# Reading an antibody interface with obscurin-like protein 1

Target, an Ig-like domain of human obscurin-like protein 1: PPVRVVAPEAAQTRVRSTPGGDLELVVHLSGPGGPVRWYKDGERLASQGRVQLEQAGARQVLRVQGARSGDAGEYLCDAPQDSRIFLVSVEEP

Starting antibody Fv: VH: QVQLQESGPGLVKPSETLSLTCTVSGFPVGTGSWHWVRQAPGKGLEWLGVIRGPRIKNYNTPFTSRLTISVDTSKNQFSLKLSSVTAADTAVYYCARAKQLGLAHWGQGTLVTVSS VL: EIVLTQSPDFQSVTPKEKVTITCRASQSVENYLHWYQQKPDQSPKLLIKHASTLVSGIPSRFSGSGSGTDFTLTINSLEAEDAATYYCQQTADYVSTFGQGTKLEIK

Predicted structure:
């Protein structure tokens, strides 16, 4: 059967990150090894610089080290038959 | 350079459906955040709704029963349908792209008049 | 619904003076408040994002401040081309809203 997102349950979630802290967005799939793609404001993300994409079994994680105001935006986790959106804000110090 | 252009009929009869298309160039439409905003003559800006990524939509509360926003990736367009229009829906309609949640790119706007 | 109330609705100003426009939210929007300028017969233009971040290409005489519920747009030395209507917008909620607008005219 196709891999689906099991958490978060809501299709869109608001996430607040504290300044200087790490932004972490987590998606749990129905099974391991499902490919996902991450986007920010429609642009495909890859592990580079402060951005790290990780997969451990059914757990898919996007991490941004040292979040700043420019890291705010709309993040999409796109799986073959399911997706989740995170509306991310970053409070300034 | 991202550019947006609205198109559609400028005159719509009351009770019919207002239908507009926004053609996007310079950025693929399928995964972005695509908004519709309108402005009645002499009035302020009114946010109508958004399609986020391939399928997630949010509509301003007064429009939840009448508004549909959709995406056509093959034509790189997104669209607005507003059913059961009245004279109160006469406005300039703008399409826009959000970046970091702010509306960074706007079309030129198109006036739609609702009149019999 | 998050309501944004701008003050003043209208202001007539002299060039080179400092202009302050305020936007008050009915509940906290954190720093997710953006400012737009709209000149007659033109599309809105994003000036300030996230309360205080100046958009590339916008003159440095524009600045923004505030967080939570109270926000200010400042034009430090007004130029004639700054005559326009200014709008705040919140994007802290799934459903976004705009303030009612502040019209600036040159004396």
């Amino acid at each position: 059967p196709p891999v689906r997102v099991v958490a978060p349950e809501a299709a869109q979630t608001r996430v607040r990150s504290t300044p200087g802290g790490d932004l972490e967005l987590v998606v749990h799939l129905s099974g391991p090894g499902g490919p996902v793609r991450w986007y920010k404001d429609g642009e495909r993300l890859a592990s580079q610089g402060r951005v790290q994409l990780e997969q451990a079994g059914a757990r898919q994680v996007l991490r941004v080290q040292g979040a700043r105001s420019g890291d705010a935006g709309e993040y999409l986790c796109d799986a073959p038959q399911d997706s989740r959106i995170f509306l991310v804000s970053v409070e300034e110090p | 350079q991202v550019q947006l252009q609205e198109s559609g009929p400028g005159l719509v009869k009351p009770s019919e459906t207002l239908s507009l298309t926004c053609t996007v160039s310079g950025f693929p439409v399928g995964t972005g955040s695509w908004h519709w905003v309108r402005q009645a003559p002499g009035k302020g800006l009114e946010w109508l709704g958004v399609i986020r990524g391939p399928r997630i939509k949010n509509y301003n509360t007064p429009f939840t029963s009448r508004l549909t926003i959709s995406v056509d990736t093959s034509k790189n367009q997104f669209s607005l349908k507003l059913s059961s229009v009245t004279a109160a829906d006469t406005a300039v309609y703008y399409c826009a792209r959000a970046k970091q949640l702010g509306l960074a790119h706007w079309g030129q706007g198109t006036l739609v008049t609702v009149s019999s | 619904e998050i309501v944004l109330t701008q003050s003043p609705d209208f202001q007539s100003v002299t060039p080179k003076e400092k202009v302050t426009i305020t936007c008050r939210a009915s509940q906290s929007v954190e720093n997710y408040l953006h400012w737009y300028q709209q000149k007659p017969d033109q599309s809105p233009k994003l000036l300030i994002k996230h309360a205080s971040t100046l958009v590339s290409g916008i003159p440095s005489r524009f600045s923004g401040s505030g967080s939570g519920t109270d926000f200010t747009l400042t034009i430090n030395s007004l130029e004639a081309e700054d005559a326009a209507t200014y709008y705040c917008q919140q994007t802290a909620d799934y459903v976004s809203t705009f303030g009612q607008g502040t019209k600036l005219e040159i004396k």

The site lies mostly on the target's strands, where hydrophobic Leu76, Ile85 and Leu87 mix with charged Arg14 and Glu74. It also takes in the acidic loop from Asp41 to Glu43.

Antibody residues carry H: for the heavy chain or L: for the light, numbered sequentially along each chain; target residues have no prefix. All structures and binding outcomes here are computed, not measured. Each mutant is made from and compared with the working design, the best so far, and its changes are kept only if predicted binding improves.

## 1. H:T31L/H:P54F/L:T53L

What do three larger, hydrophobic side chains do? They greatly reduce predicted binding. H:Thr31 in CDR-H1 hydrogen-bonds to the Gly42 backbone, which leucine's side chain cannot do. Both heavy-chain positions also lose their packing against Leu76, and neither H:Phe54 nor L:Leu53 finds a lasting partner. Any of these losses may contribute.

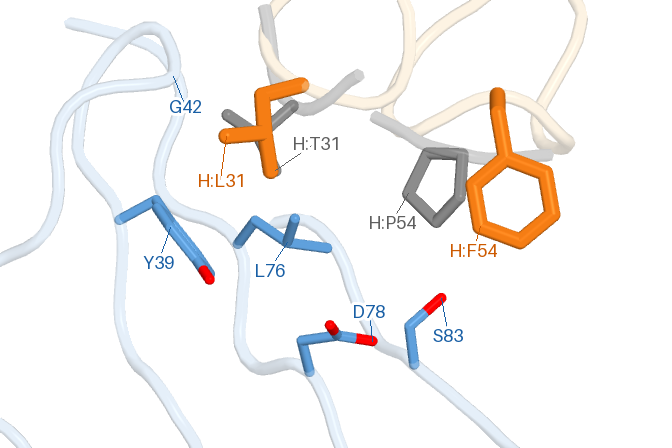
H:T31L/H:P54F near Tyr39, Gly42 and Leu76, with old side chains gray, new ones orange and target residues blue. Only one of the repeated predictions is pictured each time, with dashes for its possible hydrogen bonds; the text counts only contacts that most of the models share.

## 2. H:A98S/L:Y32F

What if CDR-H3 gains a hydroxyl while CDR-L1 loses one? Predicted binding is essentially unchanged. H:Ser98 adds a hydrogen bond to Glu74, while L:Phe32 stays against Ser89 but lacks tyrosine's bond to the Val90 backbone and its contact with Ala72. Gain and loss may cancel.

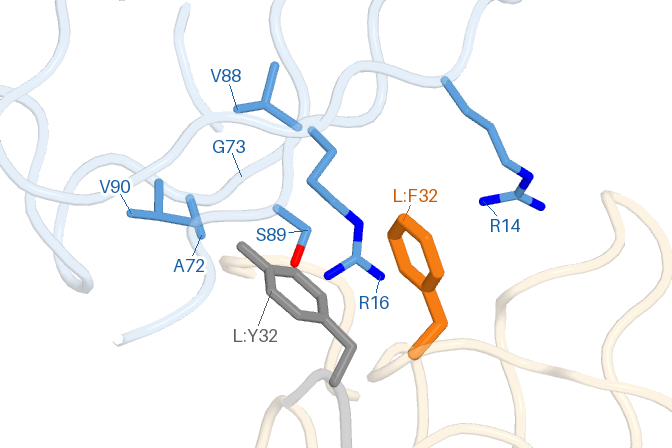
L:Y32F beside Ala72, Ser89 and Val90.

## 3. H:K99H/L:Y32F

How does the same phenylalanine fare alongside a histidine in CDR-H3? Again, predicted binding stays about level. H:His99 rests against Asp41 as lysine does, and L:Phe32 lies against Val88 and Ser89. This mutant and the previous one suggest that the L:Tyr32 hydroxyl is dispensable.

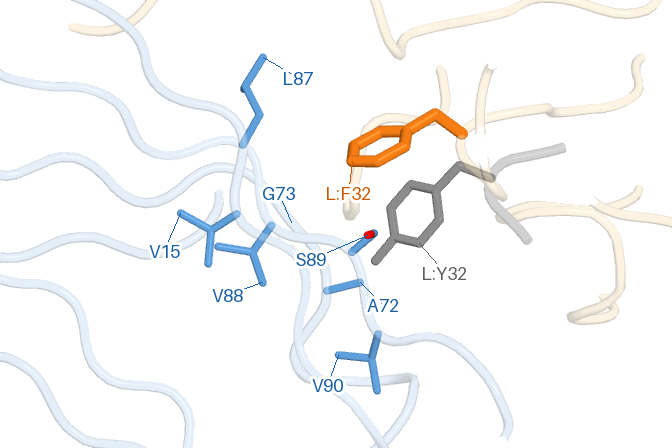
L:Y32F beside Val88, Ser89 and Val90.

## 4. H:R97Y/L:E30K

Does a tyrosine in CDR-H3, paired with a charge reversal in CDR-L1, matter? Predicted binding hardly moves. H:Tyr97 preserves arginine's hydrogen bond to the Asp41 backbone. L:Glu30 forms a salt bridge with Arg16 but sits near Glu91, whereas L:Lys30 sits near Arg16, so either charge meets a like-charged neighbor.

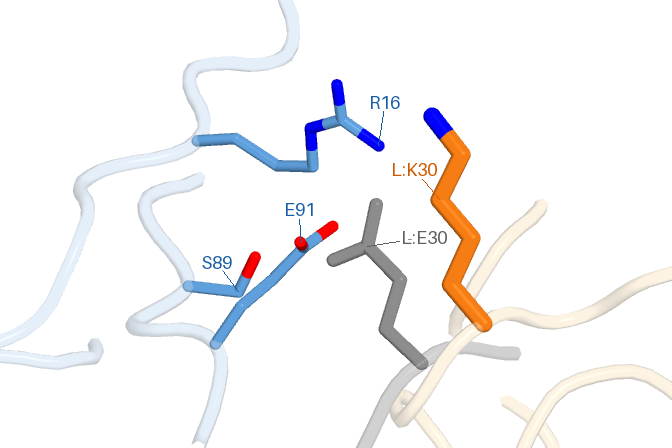
L:E30K with Arg16 and Glu91.

## 5. H:T31M/H:K99N/H:Q100R

What about methionine in CDR-H1 with asparagine and arginine in CDR-H3? Predicted binding falls sharply. In the working design, H:Thr31 bonds to Gly42, H:Lys99 leans on Asp41, and H:Gln100 hydrogen-bonds with Asp41 and Gly70. The mutant cannot be placed reliably on the target, so its contacts offer no explanation.

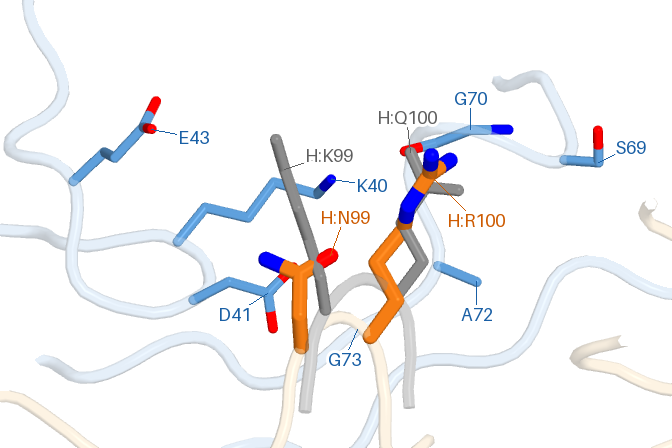
H:K99N/H:Q100R near Asp41, Gly70 and Ala72.

## 6. L:E30G/L:D93S

What happens when the light chain gives up two acidic side chains? Predicted binding improves, and both changes enter the working design. L:Gly30 loses the Arg16 salt bridge but also removes the negative charge near Glu91. A small neutral residue may suit this spot between opposite charges. L:Ser93, like the aspartate it replaces, only grazes Arg14, though its contribution cannot be separated out.

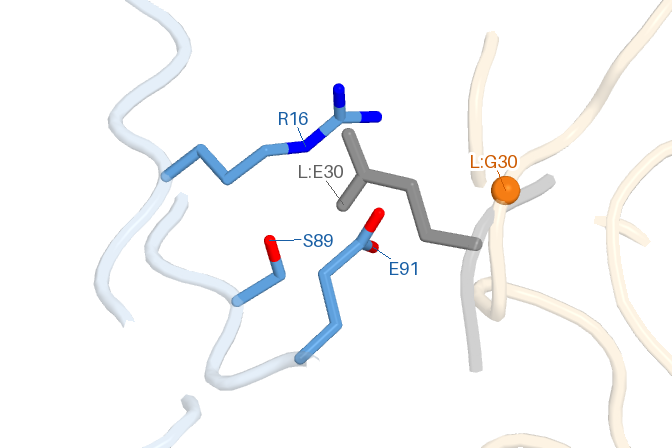
L:E30G with Arg16 and Glu91.

## 7. H:S33H/H:Q100Y

How does the site respond to rings in CDR-H1 and CDR-H3? Predicted binding is greatly reduced. The changes replace H:Ser33, a hydrogen-bond partner of Glu74, and H:Gln100, which fits against Gly70 and Ala72. No dependable pose emerges. Both mutants that replace H:Gln100 fare badly, which hints at its importance, but neither changes it alone.

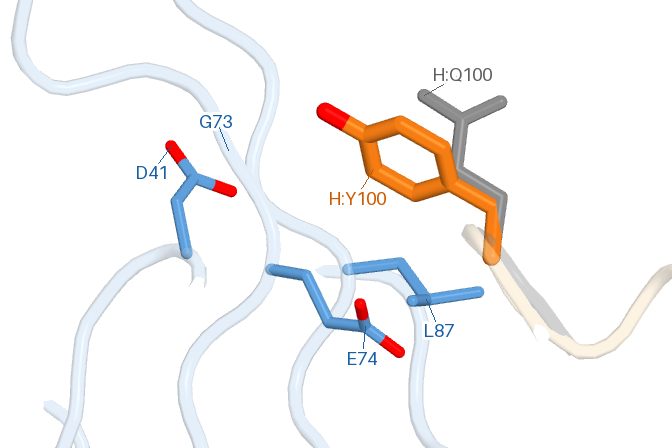
H:Q100Y near Asp41, Gly73 and Glu74, with the old binder laid onto the new pose.

## 8. H:R52Y/L:Y32L

What follows from tyrosine in CDR-H2 and leucine in CDR-L1? The pair improves predicted binding and is carried forward. H:Tyr52 gives up arginine's salt bridge to Glu74 and hydrogen bond to Gln12, yet still covers Glu74, Ile85 and Leu87. An uncharged residue may suit this partly hydrophobic patch. L:Leu32 keeps touching Ser89 without bonding to it. Elsewhere, H:Ile56 reaches Arg84 and the L:Ser93 backbone bonds to Arg14, so the benefit could be indirect.

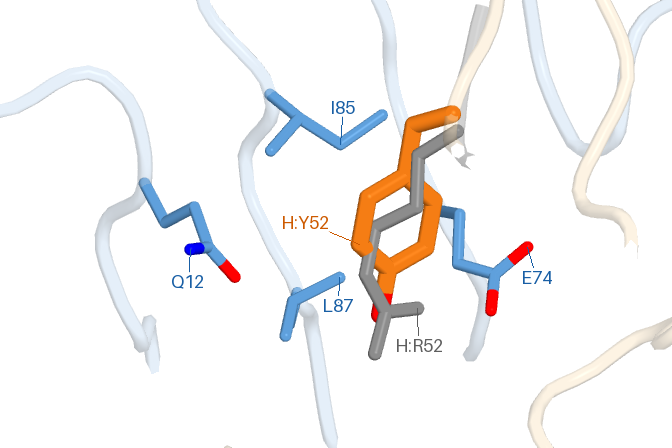
H:R52Y with Gln12, Glu74, Ile85 and Leu87.

## 9. H:F27K/H:I56Y

What if CDR-H1 trades a ring for lysine while CDR-H2 acquires a tyrosine? Predicted binding is reduced. H:Lys27 forms a salt bridge with Glu43 but loses phenylalanine's contact with Gly42. Where H:Ile56 nestles among Ala11, Gln12, Arg84 and Ile85, tyrosine meets only Ile85. The antibody shifts, and H:Thr31 loses its hold on Tyr39 and Gly42, which probably outweighs the new charge pair.

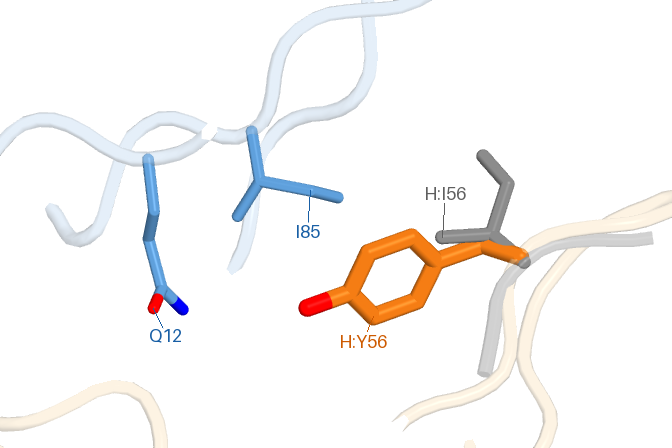
H:I56Y near Gln12 and Ile85, with the old binder laid onto the new pose.

## 10. H:Y52Q/L:Y94N

What is the effect of turning two tyrosines into amides? It leaves predicted binding much the same. H:Gln52 gives up Ile85 and Leu87 but hydrogen-bonds to Glu74. In CDR-L3, L:Asn94 loses the ring's packing while still bonding to Gln12 and Arg14. Polar contacts may compensate for the lost bulk.

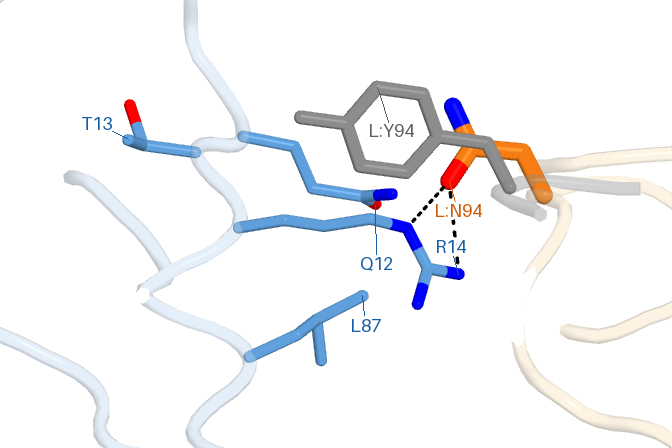
L:Y94N with Gln12, Arg14 and Leu87.

## 11. H:L101N/L:G30Y

How do asparagine in CDR-H3 and tyrosine in CDR-L1 fare together? They reduce predicted binding. H:Asn101 exchanges leucine's packing against Gly73 and Glu74 for a hydrogen bond to Glu74, while H:Ser33 loses its own bond to that residue. L:Tyr30 reaches Arg16, which glycine does not. Lost hydrophobic packing or added light-chain bulk could be responsible.

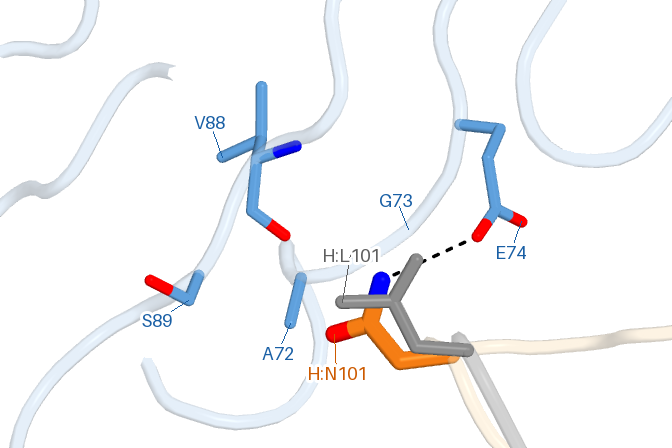
H:L101N beside Gly73 and Glu74.

## 12. H:G32L/H:H35N/H:R55E

What comes of leucine and asparagine in CDR-H1 plus a charge reversal in CDR-H2? Predicted binding drops. H:Arg55 pairs with Asp78, bonds to the Pro80 backbone and lies against Gln81. Glutamate keeps none of this, plausibly because Asp78 repels it. H:Leu32 settles against Gly42 as H:Thr31 loses that packing, and H:Asn35 loses histidine's faint contact with Glu74, so the cost may be shared.

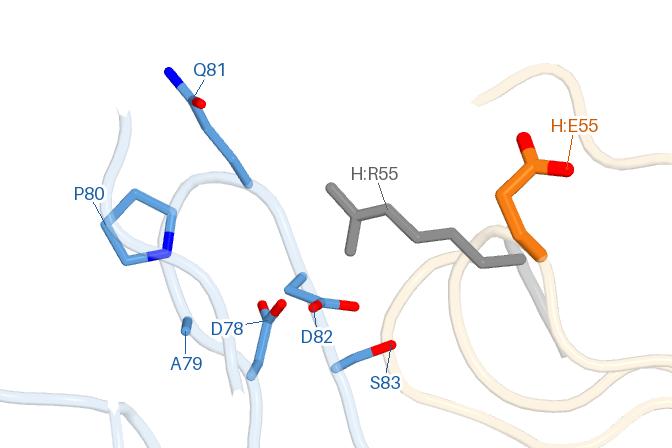
H:R55E near Asp78, Pro80 and Gln81.

## 13. H:A98S/L:T53E/L:Y94N

What if the serine and asparagine seen earlier join a glutamate in CDR-L2? Predicted binding is improved, and the working design takes all three. H:Ser98 hydrogen-bonds to Glu74, which alanine only brushes, and H:Leu101 gains a backbone bond to Glu74 and contact with Leu87. L:Asn94 sheds tyrosine's packing but bonds to Arg14, while L:Glu53 comes just within reach of Ser69. Richer bonding around Glu74 may help, but H:A98S and L:Y94N each appear in a neutral mutant too, so no single change earns the credit.

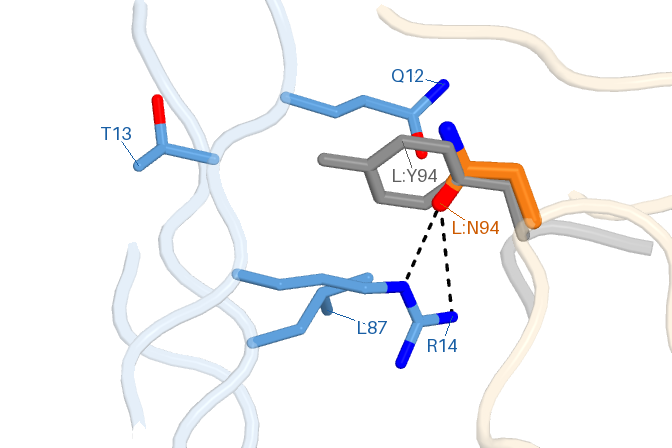
L:Y94N with Gln12, Arg14 and Leu87.

## 14. H:S33N/H:R55N/H:L101S

What does a small polar replacement in each heavy-chain CDR do? The result is reduced predicted binding. H:Asn33 still bonds to Glu74, but H:Asn55 loses arginine's contacts, including the Asp78 salt bridge. H:Ser101 retains the backbone bond to Glu74 without leucine's packing, and H:Ser98 lets go of Glu74. Together with mutants 11 and 12, this suggests that H:Arg55 and H:Leu101 are worth keeping.

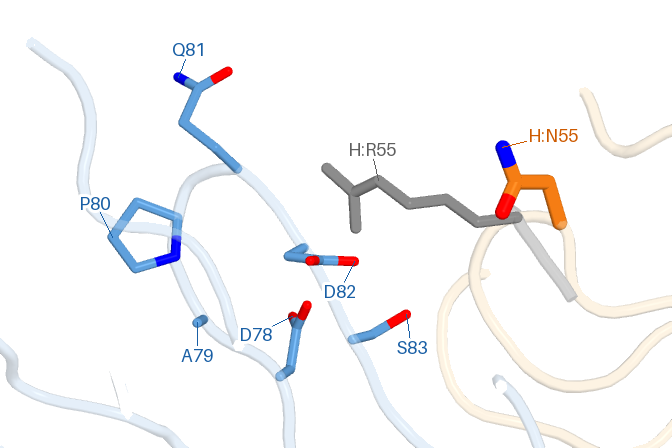
H:R55N near Asp78, Pro80, Gln81 and Asp82.

## 15. H:S33G/L:L32W

What about glycine in CDR-H1 and tryptophan in CDR-L1? Predicted binding is roughly unchanged. H:Gly33 lacks serine's hydrogen bond to Glu74. L:Trp32 extends beyond leucine's Ser89 contact to Arg14, Leu87 and Val88, and bonds to Glu91. The wider contact may offset the lost bond, or neither may matter much.

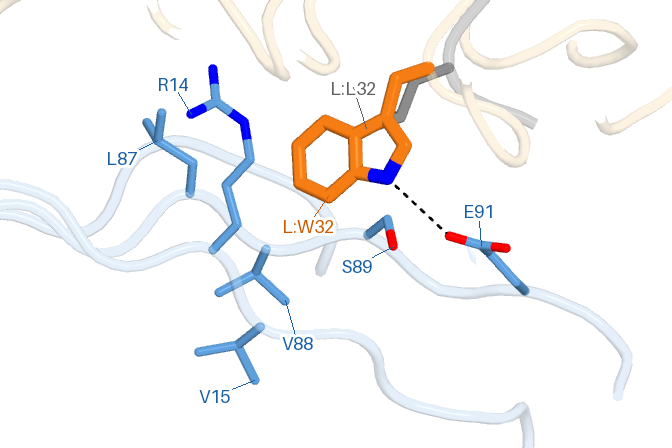
L:L32W among Arg14, Leu87, Val88, Ser89 and Glu91.

## What this target wants

Mutant 13 is the best design overall, with predicted binding greatly improved over the start. It carries H:R52Y/H:A98S and L:E30G/L:Y32L/L:T53E/L:D93S/L:Y94N.

Final sequence: VH: QVQLQESGPGLVKPSETLSLTCTVSGFPVGTGSWHWVRQAPGKGLEWLGVIYGPRIKNYNTPFTSRLTISVDTSKNQFSLKLSSVTAADTAVYYCARSKQLGLAHWGQGTLVTVSS VL: EIVLTQSPDFQSVTPKEKVTITCRASQSVGNLLHWYQQKPDQSPKLLIKHASELVSGIPSRFSGSGSGTDFTLTINSLEAEDAATYYCQQTASNVSTFGQGTKLEIK

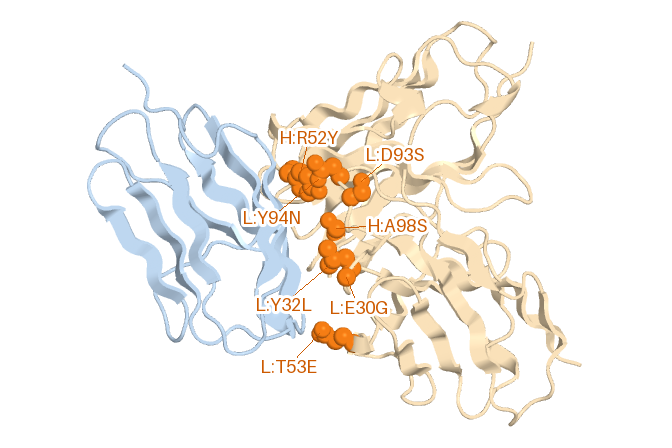
The final complex, with the target pale blue, the antibody pale orange and side chains that differ from the start as orange spheres.

Because changes always come in groups, preferences at single positions are inferences. On the heavy chain, the predictions favor H:Phe27, H:Thr31 and H:Gln100 around the Asp41 loop, small hydroxyl side chains at H:33 and H:98 facing Glu74, and positive H:Arg55 beside Asp78. Over Ile85 and Leu87, they favor aliphatic H:Ile56 and H:Leu101, with an uncharged residue at H:52.

On the light chain, they favor a small neutral residue at L:30 and hydrogen bonds from CDR-L3, largely through its backbone, to Arg14. L:32 appears to accept leucine or an aromatic ring.

The predictions argue against combinations that enlarge H:Thr31, H:Ile56 or H:Gln100, remove the positive charge of H:Arg55, or make H:Leu101 polar.